Scientist: The site on UPF0122 protein GX407_00585, from a Bacillota bacterium, mixes greasy helical surface with acidic and neutral polar side chains. How does a minibinder cover the first while satisfying the rest?

The target sequence is MLEKVLRVVQLFDLYGDLLTERQKKFIRLYYEEDFSLGEIAIAFNISRQAVYDTLRRSETLLEEWEDKLGLLQRQQSWSKAMNQLSMLLERLQERVAGDQEALALIEEIKGLVGPFQDNRGKGGEKC

The starting binder is SDHRRLRRKMRFVRELARYILGVQRQGASRRELERAGRFLAREIADFVRRNRLTDDELDDIVRAIAVLMRQQGLDVLERFFDEEIARFRRAR

In silico complex, binder last:
Amino acid sequence: MLEKVLRVVQLFDLYGDLLTERQKKFIRLYYEEDFSLGEIAIAFNISRQAVYDTLRRSETLLEEWEDKLGLLQRQQSWSKAMNQLSMLLERLQERVAGDQEALALIEEIKGLVGPFQDNRGKGGEKC
Amino acid sequence: SDHRRLRRKMRFVRELARYILGVQRQGASRRELERAGRFLAREIADFVRRNRLTDDELDDIVRAIAVLMRQQGLDVLERFFDEEIARFRRAR
């Protein structure tokens, strides 16, 4: 069950704009803002069953789009590869300490495939 | 109350996931991943104690977090997380 919460949030980040405005709002309230079915029902003056049905349909759409497009799976595969590469580069740096040419090549590789961590110390790229 | 207990677990797991994905985005070093794994396990242990969660509820949280770590290829993080969780389980 908690695995599903994380999955729905991840799929919503990728595909949420394809949902209707009501579907988006209900997913946010339930999965991101921790509203109960009853609280949403009261807020929108509809039954709890109608809220549940809307959430269930929204979740089904998100899964169907992922089944066809595979964007989440692709993102996860890329993240795996980049994390493995990062660890290998760290090990390589230790092995070639003192070899300035080798260290420069490692930095070039990091530059080509580095994770996007633009929100840290690189605040606002200079362009 | 039963839905409140579930919502607390959902919120907690989302917060841990954000932390894990943030650690990944930062390109954390091996040492930072080791510290993060221990931190995650301690946060789970504290949450379990404060909320008097059952062993089944602990297992649900640990499983969700472990799946995310595997999906992201965070092997170093998962290893130290698993070690600290095992220590917590032995102490229960």

Colleague: Burying hydrocarbon usually pays, whereas burying a polar group without a partner costs. Every structure and outcome here is a computed prediction, with nothing measured.

Scientist: The first trial is p.Gln72Ala. In the binder's third helix, Gln72 hydrogen-bonds to target Ser79 and, through its backbone, to Asn83. What happens?

Colleague: The variant ranks far worse, so the starting design stays. Alanine only grazes target Ser79, Lys80 and Asn83, and binder Arg30 loses its backbone hydrogen bond to target Glu90. A methyl group is probably too short to engage this helix.

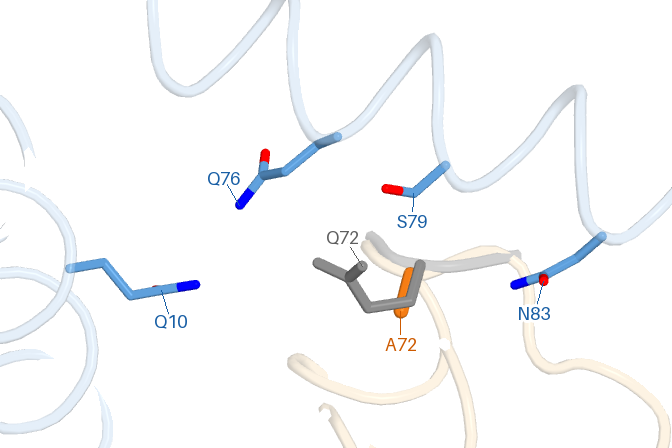
The mutation p.Gln72Ala with target Gln10, Gln76, Ser79 and Asn83; close-ups show old side chains gray, new ones orange and target residues blue. The close-ups each come from a single predicted structure, whose polar contacts are dashed; a bond that most other predictions lack is treated as absent in the text.

Scientist: Binder Gln24, in the first helix, also hydrogen-bonds to target Ser79. What about p.Gln24Ala?

Colleague: That ranks better and becomes the working design. The Ala24 backbone hydrogen-bonds to target Asn83 and Arg120, although binder Arg11 stops packing against target Asp34. A smaller side chain may let the helix settle closer.

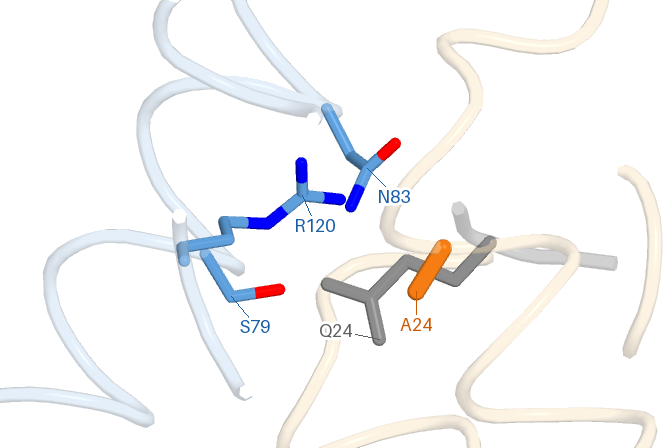
The mutation p.Gln24Ala with target Ser79, Asn83 and Arg120.

Scientist: Next is p.Leu68Phe+p.Gln72Trp, in the binder's third helix. Leu68 only brushes target Gln10, and Gln72 has its bonds to target Ser79 and Asn83.

Colleague: The pair is predicted to improve binding and joins Ala24 in the working design. Phe68 packs against target Leu6 and Gln10. Trp72 lies against target Leu72, Gln75, Gln76 and Ser79, hydrogen-bonding to Gln10 and, by its backbone, to Ser79. Binder Gln71 gives up its contacts with target Gln76. The added aromatic surface plausibly outweighs that loss, though this trial cannot divide the credit.

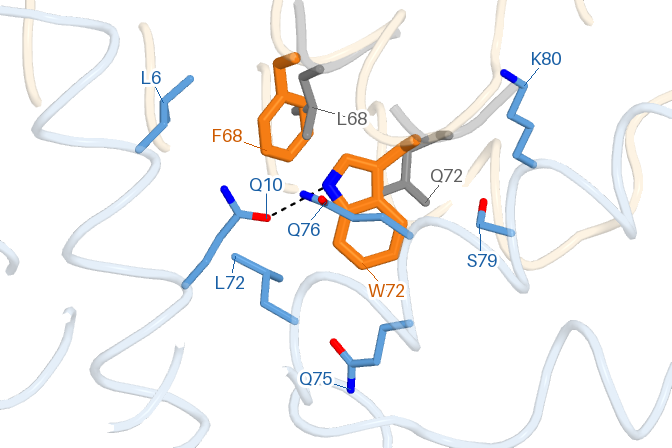
The mutations p.Leu68Phe+p.Gln72Trp with target Leu6, Gln10, Leu72, Gln75, Gln76 and Ser79.

Scientist: Binder Ala28 sits in a loop, just grazing target Met87. How does p.Ala28Asp fare?

Colleague: It ranks about the same and is not kept. Aspartate is equally peripheral, so its charge probably stays in water.

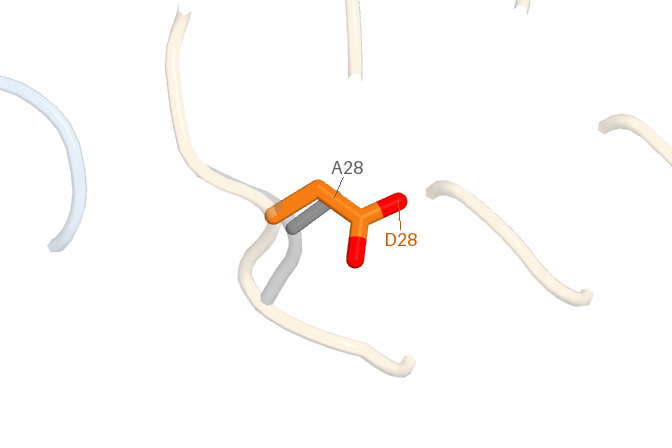
The mutation p.Ala28Asp, with no target residue near enough to draw.

Scientist: And p.Ala24Val+p.Gly73Ala? Binder Ala24 now only skims target Ser79, Asn83 and Gln117, while Gly73, in a loop, skims target Lys80 and Asn83.

Colleague: Together they rank far lower, and the working design stands. No reliable bound arrangement emerges, so contacts cannot explain the drop. Valine might crowd the interface, or the loop might need a backbone shape that suits only glycine.

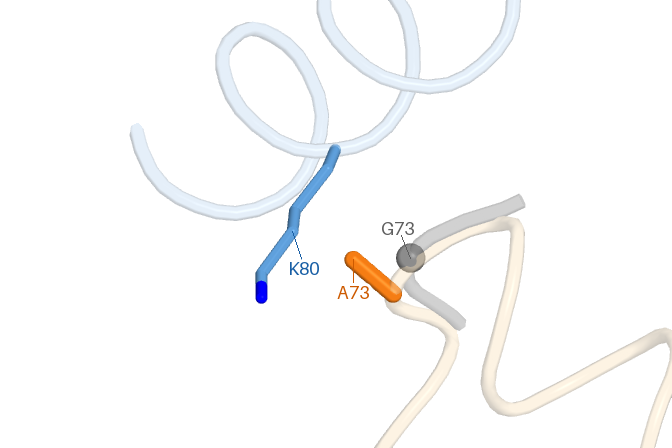
The mutation p.Gly73Ala with target Lys80, the variant superimposed on the earlier design's pose.

Scientist: In the binder's third helix, Val67 has only marginal contact with target Glu3. What does p.Val67Thr do?

Colleague: The ranking hardly moves, so valine stays. Threonine makes no lasting target contact, while binder Arg63 gains a salt bridge to target Glu3. Position 67 seems to contribute little directly.

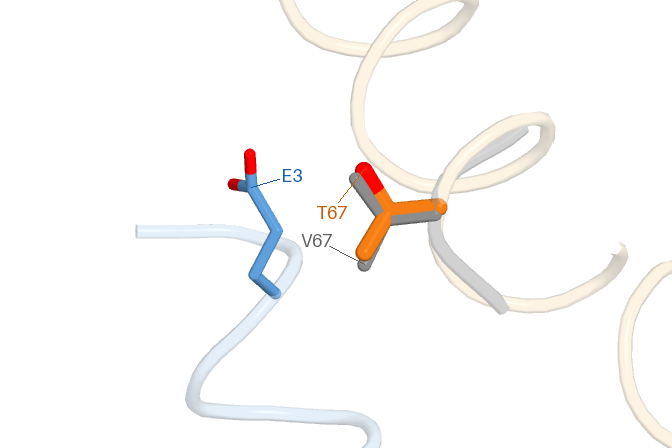
The mutation p.Val67Thr with target Glu3.

Scientist: Then p.Trp72His. The binder's tryptophan covers target Leu72, Gln75, Gln76 and Ser79, and hydrogen-bonds to Gln10 and Ser79.

Colleague: Histidine is computed to be strongly unfavorable, and tryptophan is retained. His72 makes only a backbone hydrogen bond to target Asn83, and gains elsewhere, including binder Met10 against target Tyr31, do not compensate. The smaller, more polar ring apparently cannot cover the same patch. This isolates Trp72 as important to the working design.

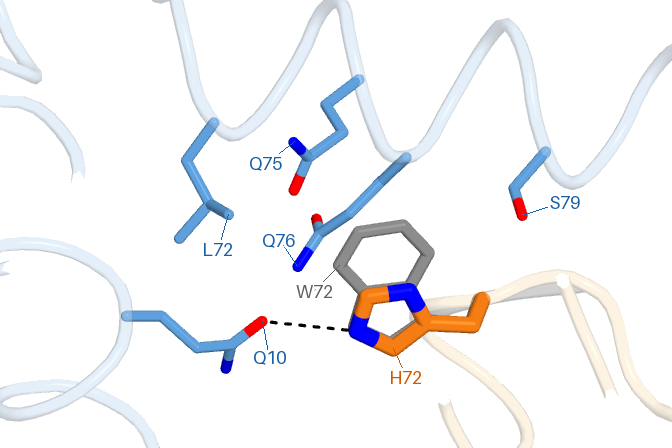
The mutation p.Trp72His with target Gln10, Leu72, Gln75, Gln76 and Ser79.

Scientist: Val76, in the binder's fourth helix, rests against target Met87. What comes of p.Val76Glu?

Colleague: The two designs rank about level, and valine remains. Glutamate scarcely reaches the methionine, which suggests that this contact is dispensable.

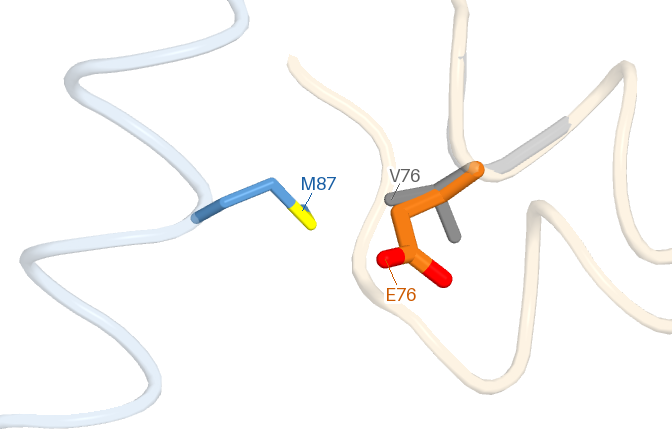
The mutation p.Val76Glu with target Met87.

Scientist: How about p.Gln26Ala+p.Ala28Met? Binder Gln26, in the first helix, brushes target Gln117, and Ala28 brushes target Met87.

Colleague: There is no appreciable change, and neither is adopted. Ala26 has no persistent target contact, and Met28 still only grazes Met87. Binder Met10 picks up target Tyr31, while Trp72 loses target Leu72. Both mutated positions probably lie too far out to matter much.

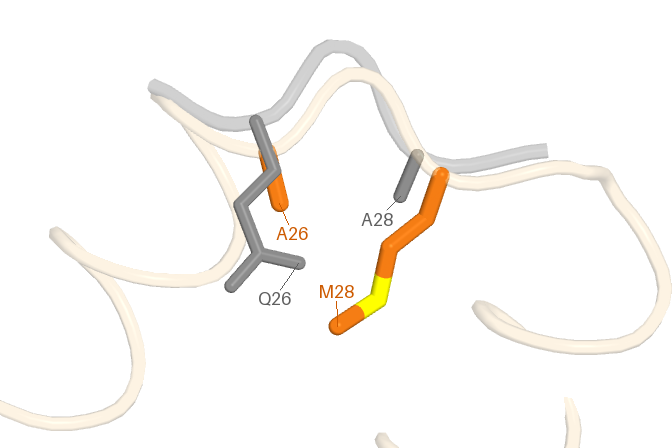
The mutations p.Gln26Ala+p.Ala28Met, with no target residue near enough to draw.

Scientist: Consider p.Arg14Tyr+p.Trp72Phe. Arg14, in the binder's first helix, packs against target Val5, Tyr31 and Glu32, hydrogen-bonds to the backbones of the latter two, and forms a salt bridge with Asp34. Trp72 spans its patch from target Gln10 to Ser79.

Colleague: This combination ranks worse and is dropped. Tyr14 keeps the packing, adds target Val9 and hydrogen-bonds to Glu32, but lacks the salt bridge and backbone bonds. Phe72 covers much of the old patch and makes backbone hydrogen bonds, yet misses target Leu72 and the bond to Gln10. Binder Arg30 and Leu33 also lose their contacts. The missing charge, the smaller ring or both could be responsible.

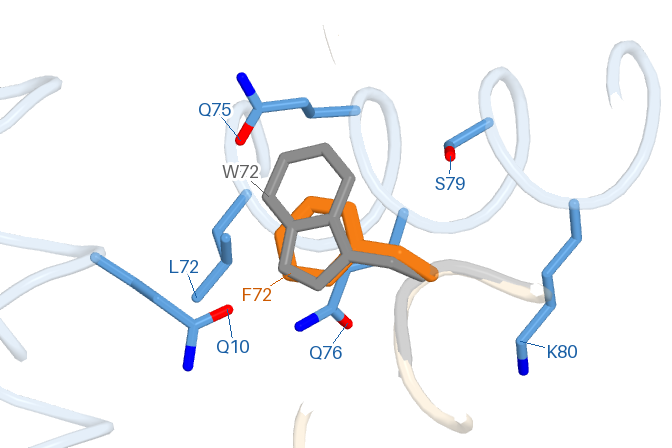
The mutation p.Trp72Phe with target Gln10, Leu72, Gln75, Gln76, Ser79 and Lys80.

Scientist: Binder Phe68 lies against target Leu6 and Gln10. What is the effect of p.Phe68Tyr?

Colleague: It is roughly neutral, so phenylalanine stays. Tyrosine packs against the same pair, though binder Trp72 loses its hydrogen bond to target Gln10. Either ring seems to serve, and that bond alone may not explain tryptophan's value.

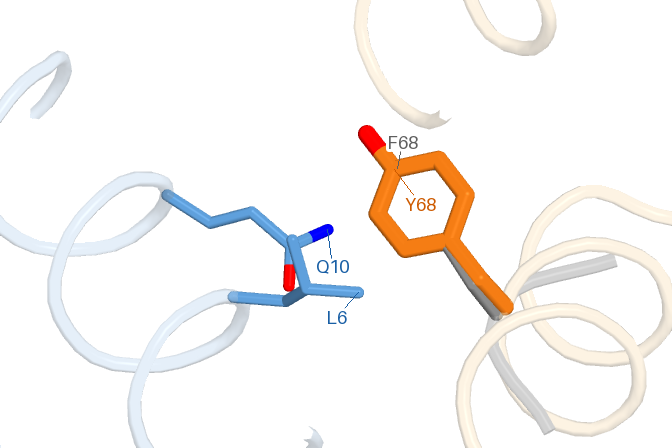
The mutation p.Phe68Tyr with target Leu6 and Gln10.

Scientist: Now p.Leu6Tyr+p.Ala64Asn. Leu6, in the binder's first helix, packs against target Met1, and Ala64, in its third, against target Leu2 and Glu3.

Colleague: These are predicted to impair binding and are left out. Tyr6 hardly reaches Met1, while Asn64 keeps Leu2 and hydrogen-bonds to the Glu3 backbone. Binder Ala17 and Phe68 both lose target Leu6, so the added bulk at either position may shift the helices.

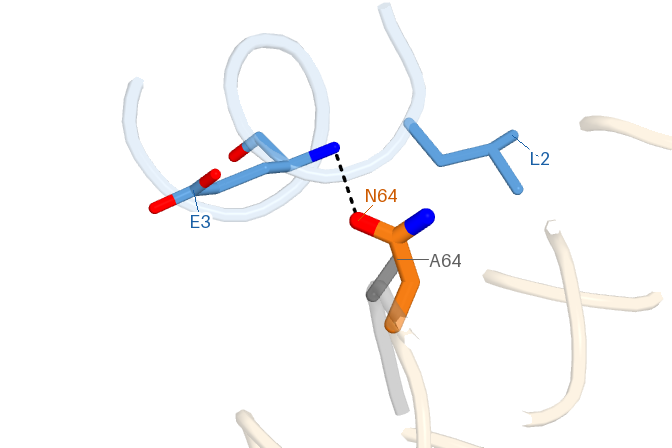
The mutation p.Ala64Asn with target Leu2 and Glu3.

Scientist: What of p.Ile61Lys+p.Val67Ile, both in the binder's third helix? Ile61 packs against target Leu2, and Val67 grazes target Glu3.

Colleague: The variant ranks much lower, leaving the working design unchanged. Lys61 finds no stable target contact, and Ile67 remains marginal. Packing against target Glu3, Tyr31 and Met87 is also lost elsewhere. I suspect the lysine, since it puts charge where hydrocarbon met a leucine, but it is not tested alone.

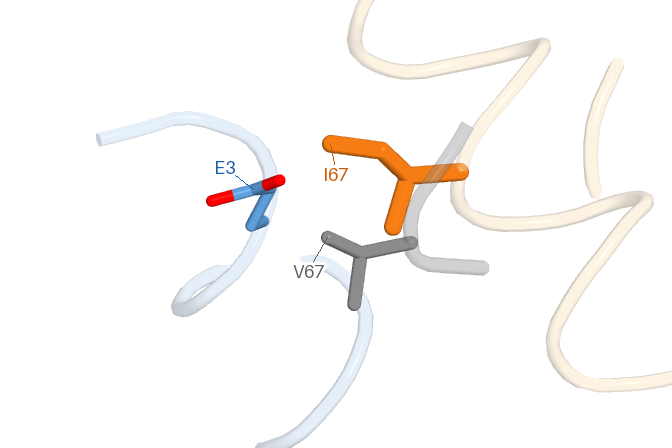
The mutation p.Val67Ile with target Glu3.

Scientist: Take p.Arg14Gln+p.Ala64Gln. Binder Arg14 has its network with target Val5, Tyr31, Glu32 and Asp34, and Ala64 sits against target Leu2 and Glu3.

Colleague: They are computed to be unfavorable and are not carried forward. Gln64 preserves alanine's contacts, but Gln14 retains only the packing on Val5 and the bond to Tyr31's backbone. A neutral amide cannot form the Asp34 salt bridge. That is a likely cost, although both Arg14 replacements come with a second mutation.

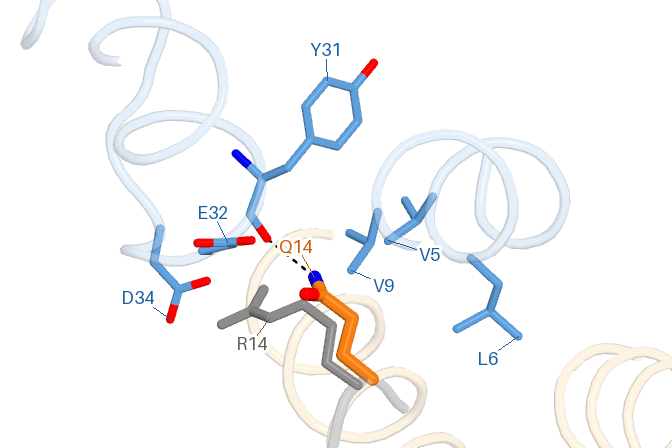
The mutation p.Arg14Gln with target Val5, Tyr31, Glu32 and Asp34.

Scientist: Arg25, in the binder's first helix, lightly touches target Gln117 and Asp118. Where does p.Arg25Ser land?

Colleague: About even with the working design, which keeps arginine. Serine touches the same residues just as lightly; binder Lys9 gains target Leu2, and Trp72 loses target Leu72. This arginine has no salt bridge to lose, which may explain the tolerance.

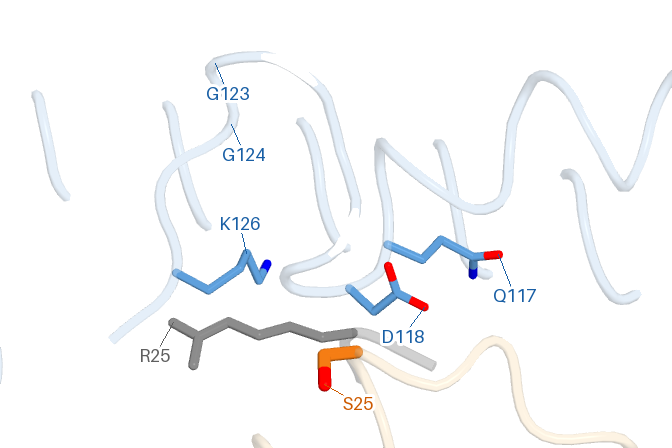
The mutation p.Arg25Ser with target Gln117, Asp118 and Lys126.

Scientist: Binder Ser29, in a loop, skims target Met87 and Glu90. And with p.Ser29Gln?

Colleague: The ranking is essentially unchanged, so serine remains. Glutamine also grazes target Lys110, but apparently forms nothing firm enough to count.

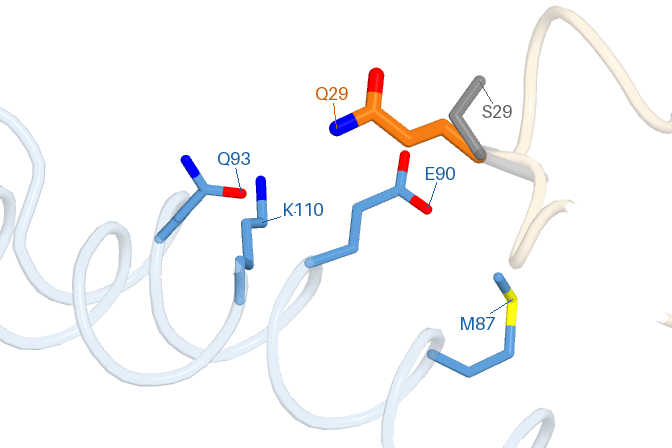
The mutation p.Ser29Gln with target Met87, Glu90, Gln93 and Lys110.

Scientist: What about p.Ala17Val+p.Leu74Ile? Ala17, in the binder's first helix, packs against target Leu6, and Leu74, in a loop, against target Asn83.

Colleague: The pair ranks lower and is set aside. Val17 still meets Leu6, while Ile74 only brushes Asn83, which gains a hydrogen bond from binder Gly73's backbone. Binder Val13, Arg14 and Trp72 lose packing against target Leu2, Tyr31 and Leu72, respectively. Branching close to the backbone may disturb the fit at either position.

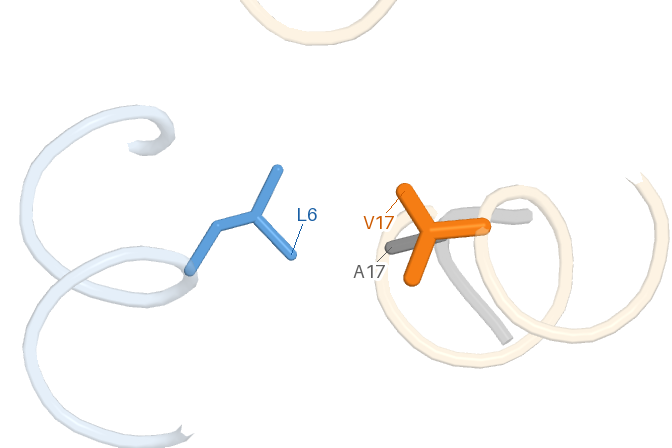
The mutation p.Ala17Val with target Leu6.

Scientist: So which design is best overall?

Colleague: The one carrying p.Gln24Ala+p.Leu68Phe+p.Gln72Trp. It ranks higher than the start, and its interface is predicted with confidence.

Its sequence is SDHRRLRRKMRFVRELARYILGVARQGASRRELERAGRFLAREIADFVRRNRLTDDELDDIVRAIAVFMRQWGLDVLERFFDEEIARFRRAR

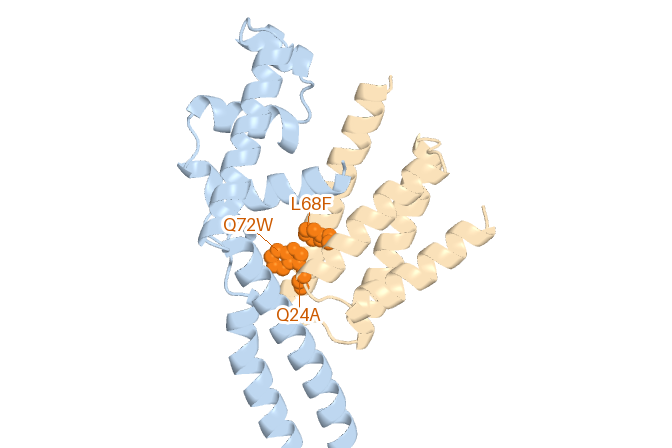
The whole final complex, with the target pale blue, the binder pale orange and side chains that differ from the start as orange spheres.

Scientist: What does this target want from a binder?

Colleague: The predictions favor a large aromatic at binder position 72, with tryptophan covering target Leu72, Gln75, Gln76 and Ser79, and phenylalanine or tyrosine at 68 against target Leu6 and Gln10. Alanine is preferred to glutamine at 24. Paired mutations suggest, less firmly, keeping binder Arg14 for target Asp34 and the nearby backbone, and hydrophobic Ile61 for target Leu2. Binder Leu6, Met10, Val13, Ala17 and Ala64 complete the nonpolar face against the target's first residues.

Binder positions 25, 26, 28, 29 and 76 tolerate the replacements tried, and 67 accepts threonine. The clearest things to avoid are alanine or histidine at 72. On evidence from pairs only, the predictions also discourage charge at 61, extra bulk at 17, 24, 64 or 73, and replacing binder Leu6 or Leu74.